# Shaping a minibinder for a Shewanella elongation factor

The target is a transcription elongation factor from Shewanella, possibly just one domain of the protein. Its site spans a helical face and a neighbouring patch of strands and loops.

Target sequence: MSRNKASLQQQIIEVLNQLQSVAKQAANQAHVTATHSESIARSKYETFGLEASYLAHGQTHRVAQLQQDIRTIGAMPVCHYTEDDAIDIGALVFVEDQAQMVQALFVSPCAGGVKVSFDCTLFDTDLAVNEVMLITPQSPLGQALMGQYLDEPLTIQLGNSCKLLEIIAVF

The starting binder, 66 residues long: MDQQYEEVVEYIKFLYENSPKYRKMFEEDGYSYFQMYLLLEKEAEEAGMSVLEYAAWLQMEVEANN

A model of the two together, with the target as the first chain:
């Protein structure tokens, strides 16, 4: 029951911690590569050094961003949503497309695009989904979900076509 | 290389393989994977998303139009 949502939020935090650890390791490795490249190759490999230096700087930013994301999600209460609740931050939402493919989406204030392994049958035995993707309200999918209710159809514009989704579960 | 860059590059490979628009950018305009990553990063920032969330959205868009 409420322990499953708390377990999901804890798993999100654990995944973010793992991602931060990997980013810290990658930032250190990219810095070593950038320094090495700049000291060895002045002419032929100058572009490699600049690219490696850019990626090393990007990893430092990612470490800082993940630290803030961990704080933000760690400060969130464990929210419970029912069929009577409009979808908002903290909701776990299951959507089904016209091919009957189900996707689990966690509406998060940050860390959009992060994927978390979680056995969603713990919420409902019919929800045979093992991955939850974080989405933010700023994304087109997040914008479409905010304020909606269980069983409401969604039409999402995807370039020149539309995708019809149905909200089949909320927790 | 970092895990986020590698994950976004997998989306970029999908875009190259499945979208005439992106194929043209690689084959005619001479984009490298790194240059494409930088473009998506800038577009994602303008859209208020992480580059990872943005790339996942682009793949969904290409899949819907195939």
């Amino acid at each position: 029951m409420s322990r499953n949502k708390a377990s999901l939020q804890q798993q999100i935090i654990e995944v973010l911690n793992q991602l931060q650890s990997v980013a810290k390791q990658a930032a250190n490795q990219a810095h070593v590569t950038a320094t090495h490249s700049e000291s060895i190759a002045r002419s032929k490999y100058e572009t490699f050094g600049l690219e490696a230096s850019y990626l090393a700087h990007g990893q430092t930013h990612r470490v800082a961003q993940l630290q803030q994301d961990i704080r933000t999600i760690g400060a969130m209460p464990v929210c419970h949503y029912t069929e009577d609740d409009a979808i908002d931050i903290g909701a776990l939402v299951f959507v089904e497309d016209q091919a009957q493919m189900v996707q689990a989406l966690f509406v998060s204030p940050c860390a959009g695009g992060v994927k978390v392994s979680f056995d969603c049958t713990l919420f409902d035995t019919d929800l045979a989904v093992n991955e939850v993707m974080l989405i933010t309200p700023q994304s087109p999918l997040g914008q479409a979900l905010m304020g909606q209710y269980l069983d409401e159809p969604l039409t999402i514009q995807l370039g020149n076509s539309c995708k019809l989704l149905e909200i089949i579960a909320v927790f | 290389m970092d895990q986020q860059y590698e994950e976004v590059v997998e989306y970029i490979k999908f875009l190259y393989e499945n979208s005439p628009k992106y194929r043209k950018m690689f084959e005619e305009d001479g984009y490298s994977y790194f240059q494409m990553y930088l473009l998506l990063e800038k577009e994602a920032e303008e859209a208020g998303m992480s580059v990872l969330e943005y790339a996942a959205w682009l793949q969904m868009e290409v899949e819907a139009n195939n």

All structures and outcomes here come from computer prediction rather than measurement, so real binding may differ. Each trial mutates the current lead, which at first is the starting binder.

## The chain ends and helix 4

What happens with glutamine in place of Met1, lysine in place of Gln4, lysine in place of Ala64 and glutamine in place of Asn65? The variant scores far below the current lead and has no reliable docking position. In the lead, Met1 rests on the target's Leu55 and Gln4 hydrogen-bonds to its Arg62. At the other end, Ala64 touches target Leu158, while Asn65 bonds to that residue's backbone and to Ser161. Both ends change together, so no single mutation can be blamed.

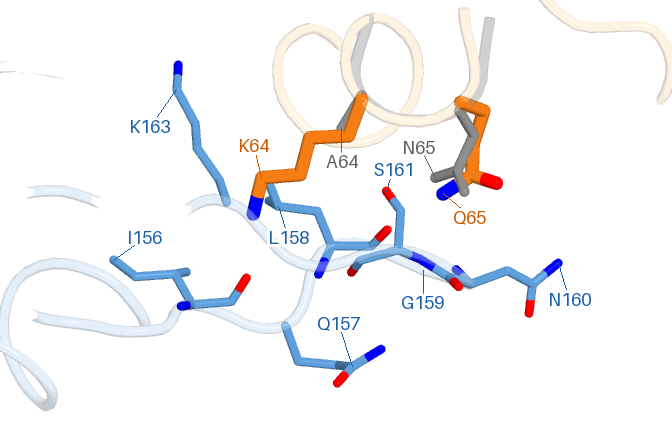
Lysine in place of Ala64 and glutamine in place of Asn65, overlaid on the earlier pose near target Leu158 and Ser161, with old side chains gray, new ones orange and target residues blue. Here and below, any dashes link polar atoms that lie close in one sampled model; the text counts only contacts that most of the models share.

How does arginine in place of Glu53, in helix 4, fare? It scores far below the lead, and the model cannot place it confidently. Glu53 lies against target Gly112 and Ser139, hydrogen-bonding to Ser139 and to both the side chain and backbone of Thr136. Its carboxylate accepts hydrogen bonds, a role that the longer, positively charged arginine probably cannot fill.

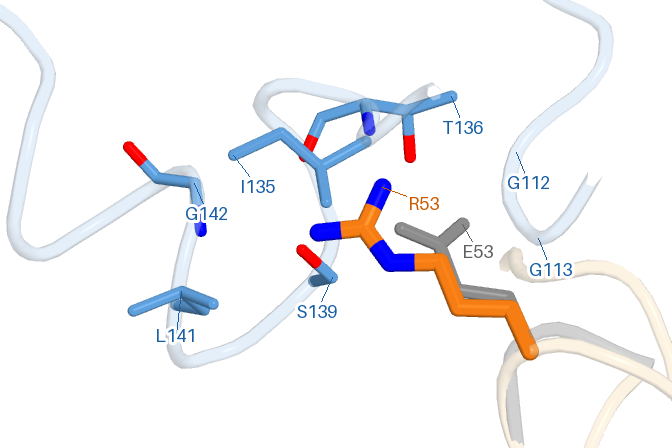
Arginine in place of Glu53, overlaid on the earlier pose beside target Gly112, Thr136 and Ser139.

What about histidine in place of Tyr5, with asparagine in place of Glu53? This pair also scores far below the lead, leaving the pose uncertain. Tyr5, in helix 1, normally lies on target Leu55. Asparagine is neutral and shorter than glutamate, so it may fall short of Thr136 and Ser139, though the histidine could contribute too.

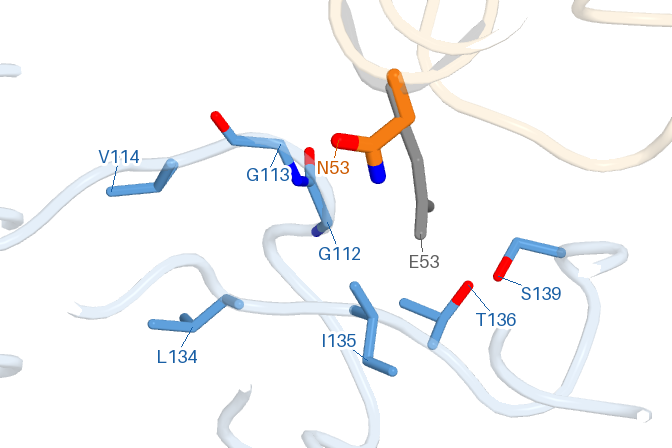
Asparagine in place of Glu53, superimposed on the earlier pose near target Thr136 and Ser139.

## Helices 3 and 4 and the tail

Does alanine in place of Glu41, in helix 3, make a difference? It scores about level with the lead and is not kept. Glu41 hydrogen-bonds to target Tyr54, whereas alanine makes no lasting contact. That bond appears dispensable, perhaps because water can satisfy both partners.

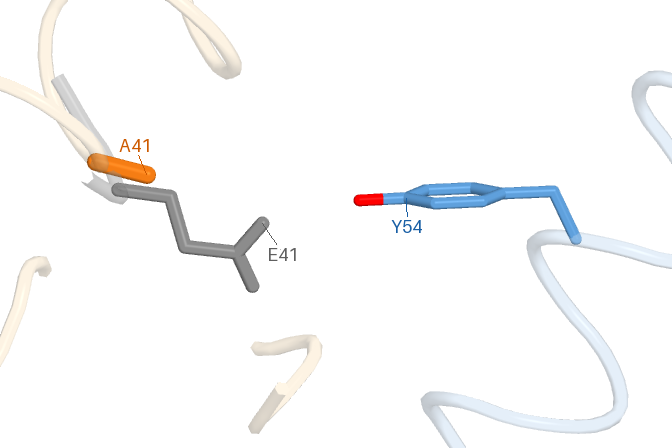
Alanine in place of Glu41, shown with target Tyr54.

What follows from aspartate in place of Asn65, in the tail? The design scores below the lead. Asparagine bonds to the target's Leu158 backbone and Ser161, but aspartate only grazes Ser161. A likely reason is that aspartate has the same shape without the amide's ability to donate hydrogen bonds. Elsewhere, binder Asp2, Tyr11 and Ser50 lose hydrogen bonds, while Tyr11 and Leu52 gain some packing.

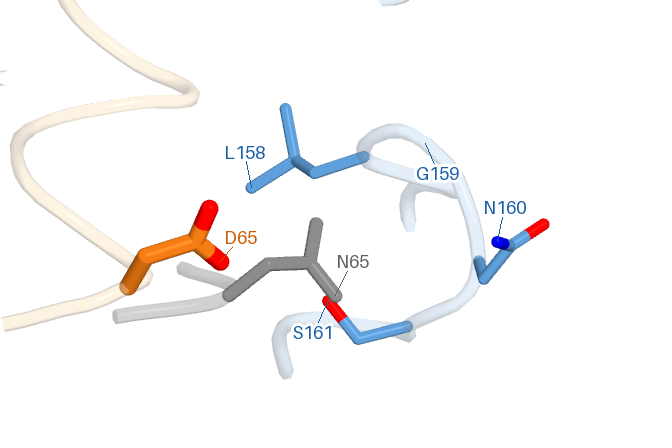
Aspartate in place of Asn65, beside target Leu158 through Ser161.

How does helix 4 respond to methionine in place of Leu52 and glutamine in place of Glu53? The result scores far below the lead, with no dependable pose. Leu52 ordinarily sits against target Gly113. Glutamine keeps glutamate's length, which hints that charge or hydrogen-bond acceptance matters at 53, but the methionine prevents a firm conclusion.

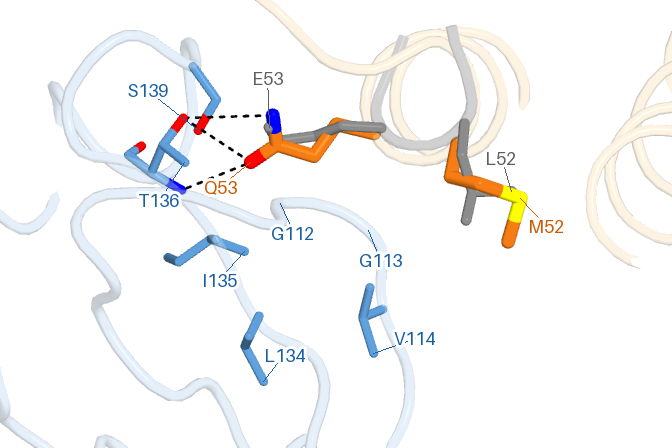
Methionine in place of Leu52 and glutamine in place of Glu53, near target Gly113, Thr136 and Ser139.

What if the binder has asparagine in place of Asp2, arginine in place of Phe34, methionine in place of Glu53 and glutamine in place of Asn65? It scores far below the lead and cannot be docked with confidence. Asp2 normally bonds to target Gln59, and Phe34 covers target Glu51, Tyr54 and Leu55. Methionine cannot reproduce Glu53's hydrogen bonds, and Asn65's are also at stake. Any of these might matter.

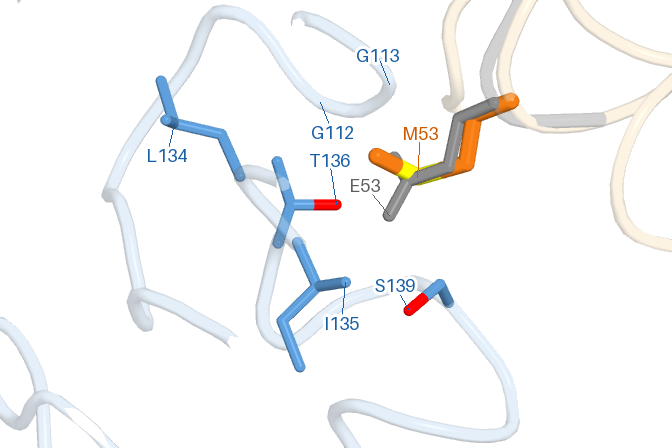
Methionine in place of Glu53, laid over the earlier pose by target Thr136 and Ser139.

How do tryptophan in place of Leu38 and isoleucine in place of Glu41 work out in helix 3? Together they score below the lead. Tryptophan touches target Tyr54 as leucine does, isoleucine gives up the hydrogen bond, and binder Phe34 loses its hold on Tyr54. Since alanine is tolerated at 41, crowding by the large ring is plausible, though isoleucine's branched shape may also suit the helix poorly.

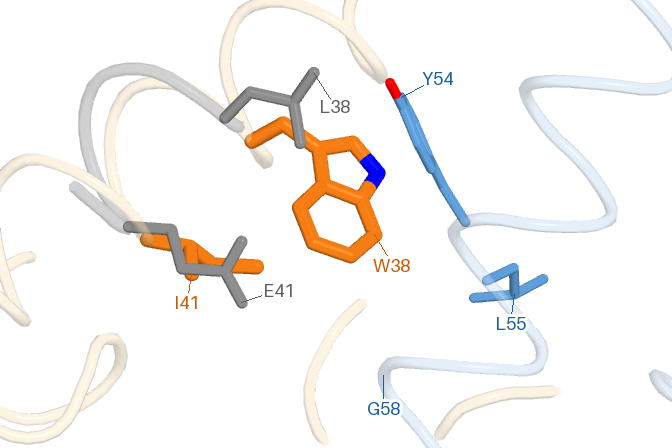
Tryptophan in place of Leu38 and isoleucine in place of Glu41, beside target Tyr54, Leu55 and Gly58.

## Helix 3 and its flanking loops

What does phenylalanine in place of Leu40, also in helix 3, do? It scores above the current lead and takes over from it. Neither side chain makes steady contact with the target, although binder Asp2 now rests on target Leu55. The contacts do little to explain the gain, which might come from packing within the binder.

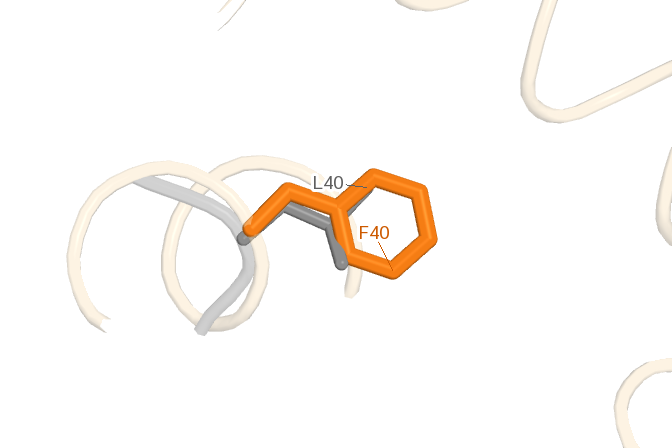
Phenylalanine in place of Leu40, with no target residue close enough to draw.

What comes of lysine in place of Tyr31, in a loop, and lysine in place of Glu63, in helix 4? The pair scores above the lead, and both are carried forward. Neither position holds a contact with the target before or after. Target Lys115 trades its hydrogen bond with binder Tyr11 for a salt bridge with binder Glu7, so the benefit seems indirect and cannot be assigned to either lysine.

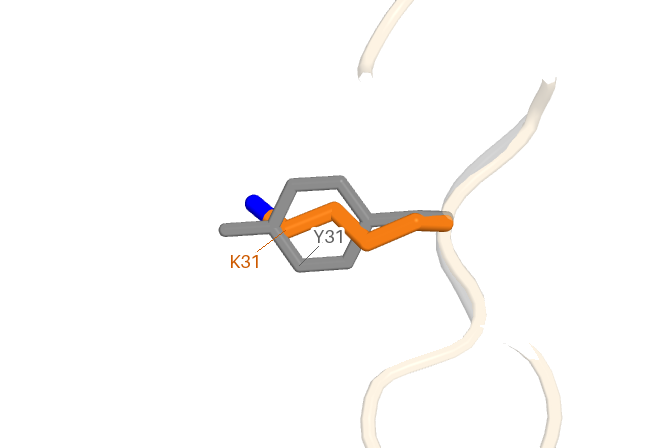
Lysine in place of Tyr31, with no target residue near enough to show.

And histidine in place of Phe34, with leucine in place of Gly48? This variant scores far below the lead and lacks a trustworthy pose. Histidine offers a smaller, more polar ring to the target's Tyr54 and Leu55. Gly48 only brushes target Gln138, but its loop may need glycine's backbone freedom.

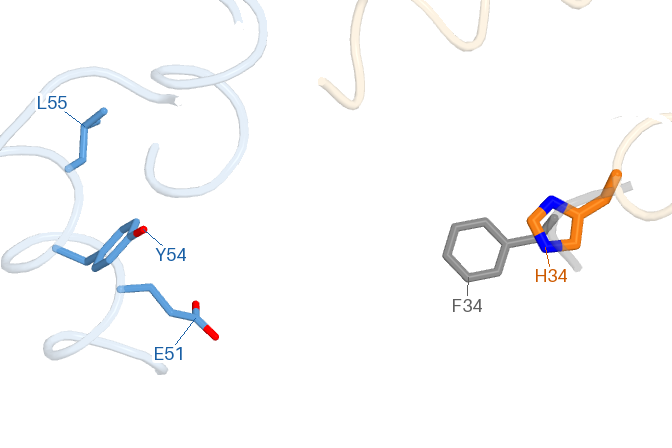
Histidine in place of Phe34, next to target Glu51, Tyr54 and Leu55.

Where do arginine in place of Gln4 and phenylalanine in place of Leu52 leave the design? It scores far below the lead, its placement unresolved. Gln4 lies against target Arg62, where another positive charge could be repelled. Leu52 fits against target Gly113 and Val114, which may leave too little room for a ring.

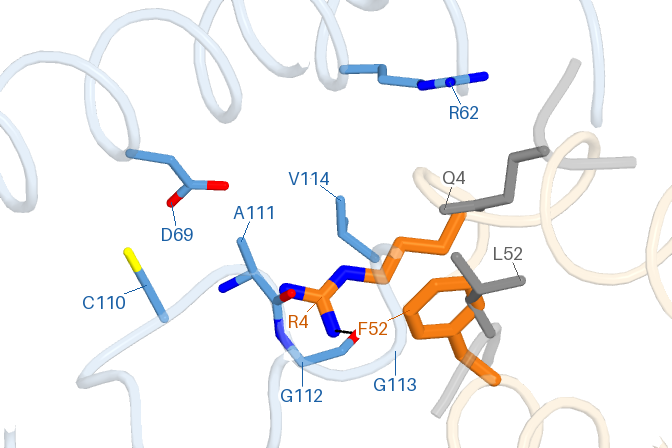
Arginine in place of Gln4 and phenylalanine in place of Leu52, with target Arg62, Gly113 and Val114.

What is the effect of aspartate in place of Tyr37 and histidine in place of Gly48? The design scores far below the lead, again without a credible pose. In the lead, Tyr37 reaches from helix 3 to hydrogen-bond with target Arg62. Aspartate has a suitable charge but may be too short. The loop glycine is also gone, so the cause stays open.

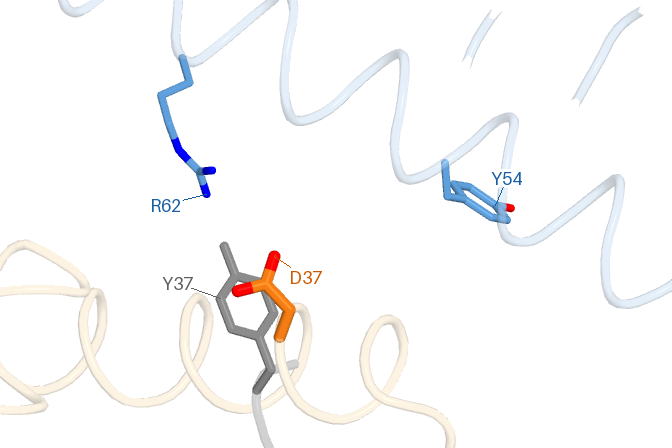
Aspartate in place of Tyr37, near target Tyr54 and Arg62.

## Across helices 1, 3 and 4

What happens with leucine in place of each of Glu41, Trp57 and Lys63, plus isoleucine in place of Ala64? The combination scores above the current lead and replaces it. Leu41 merely skims target Tyr54, where glutamate bonded and packed. Leu57 keeps tryptophan's contacts with target Leu141 and Leu158 but drops Pro140 and Ile156. Leu63 lightly touches target Asp97 and Gln103. Ile64 exchanges alanine's Leu158 contact for Leu165, still meets Lys163 and adds a backbone hydrogen bond to it.

The pose shifts too. Binder Gln3 now bonds to target Tyr54 and binder Asp2 to target Gln65, while the salt bridges from Asp2 to Arg62 and Glu7 to Lys115 disappear. Aliphatic side chains may suit the target's leucine-rich patch, but the credit belongs to the four mutations as a group.

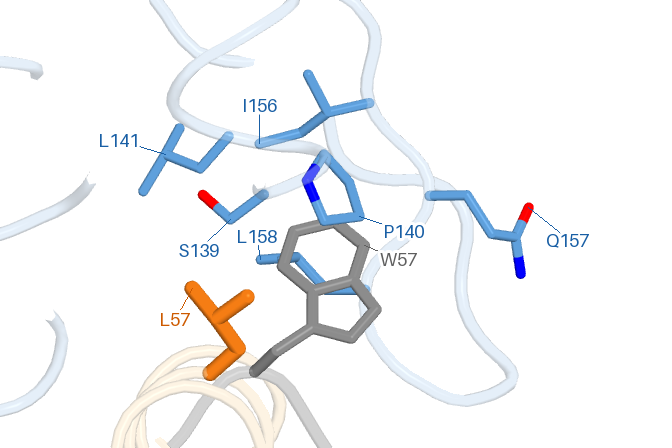
Leucine in place of Trp57, among target Pro140, Leu141, Ile156 and Leu158.

How do alanine in place of Tyr11 and histidine in place of Leu38 compare? They score far below the lead. Tyr11, in helix 1, bonds to the target's Gly113 backbone and lies along Lys115, and alanine does neither. His38 still touches target Tyr54, but binder Gln3 leaves that ring and Asp2 loses its bond to Gln65. Losing the tyrosine is a plausible cause, though it is not tested alone.

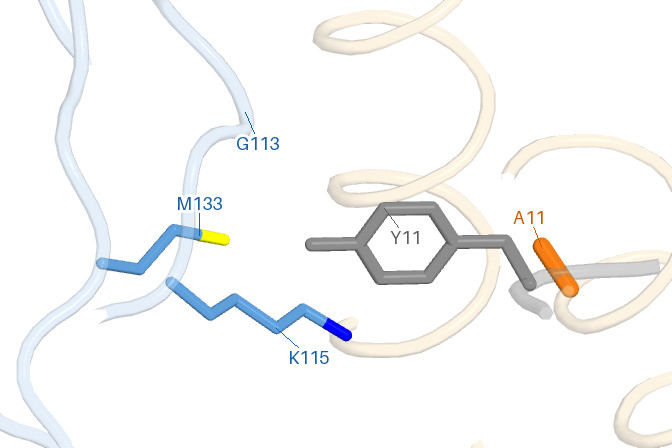
Alanine in place of Tyr11, near target Gly113, Lys115 and Met133.

How does arginine in place of Glu53 behave in this newer lead? It scores far below it, and no convincing pose emerges. Glu53 still bonds to target Thr136 and Ser139 and now also rests on Ile135. The outcome matches the earlier arginine trial, suggesting that the niche needs glutamate in both settings.

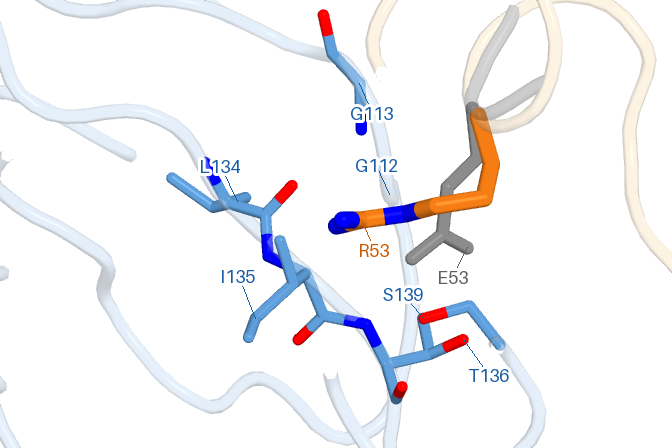
Arginine in place of Glu53, overlaid on the earlier pose by target Ile135, Thr136 and Ser139.

## The whole interface

The best design is the current lead, which scores far above the start and has a confidently predicted interface. It carries Lys31, Phe40, Leu41, Leu57, Leu63 and Ile64.

Its sequence: MDQQYEEVVEYIKFLYENSPKYRKMFEEDGKSYFQMYLLFLKEAEEAGMSVLEYAALLQMEVLINN

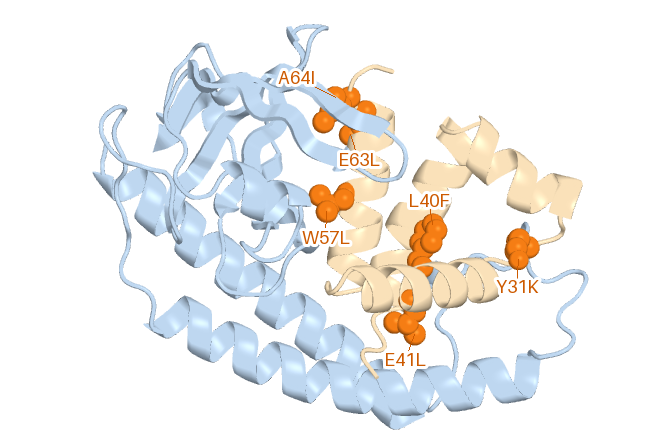
The final complex, with the target pale blue, the binder pale orange and side chains that differ from the start as orange spheres.

The predictions most clearly favor glutamate at binder position 53, bonded to target Thr136 and Ser139. Every variant that replaces it scores far below its lead, although only arginine is tested alone. Beside it, the favored design keeps Leu52 on target Gly113 and Val114, and Tyr11 on Gly113 and Lys115.

Against the target's Tyr54 and Leu55, the predictions favor hydrophobic packing from Tyr5, Phe34 and Leu38, with no need for a hydrogen bond from 41. Polar residues at binder positions 2 to 4 and Glu7 engage target Tyr54, Arg62 and Gln65. On the strand side, aliphatic Leu57, Met60 and Ile64 cover target Leu105, Leu141, Leu158 and Leu165, while Glu61 bonds to Asn160 and Ser161.

The predictions argue against arginine at 53 and, in the starting pose, aspartate at 65. More tentatively, since these mutations come in combinations, they discourage extra bulk at 38 or 52, polar residues at 34, positive charge at 4, and removal of Tyr11, Tyr37 or Gly48.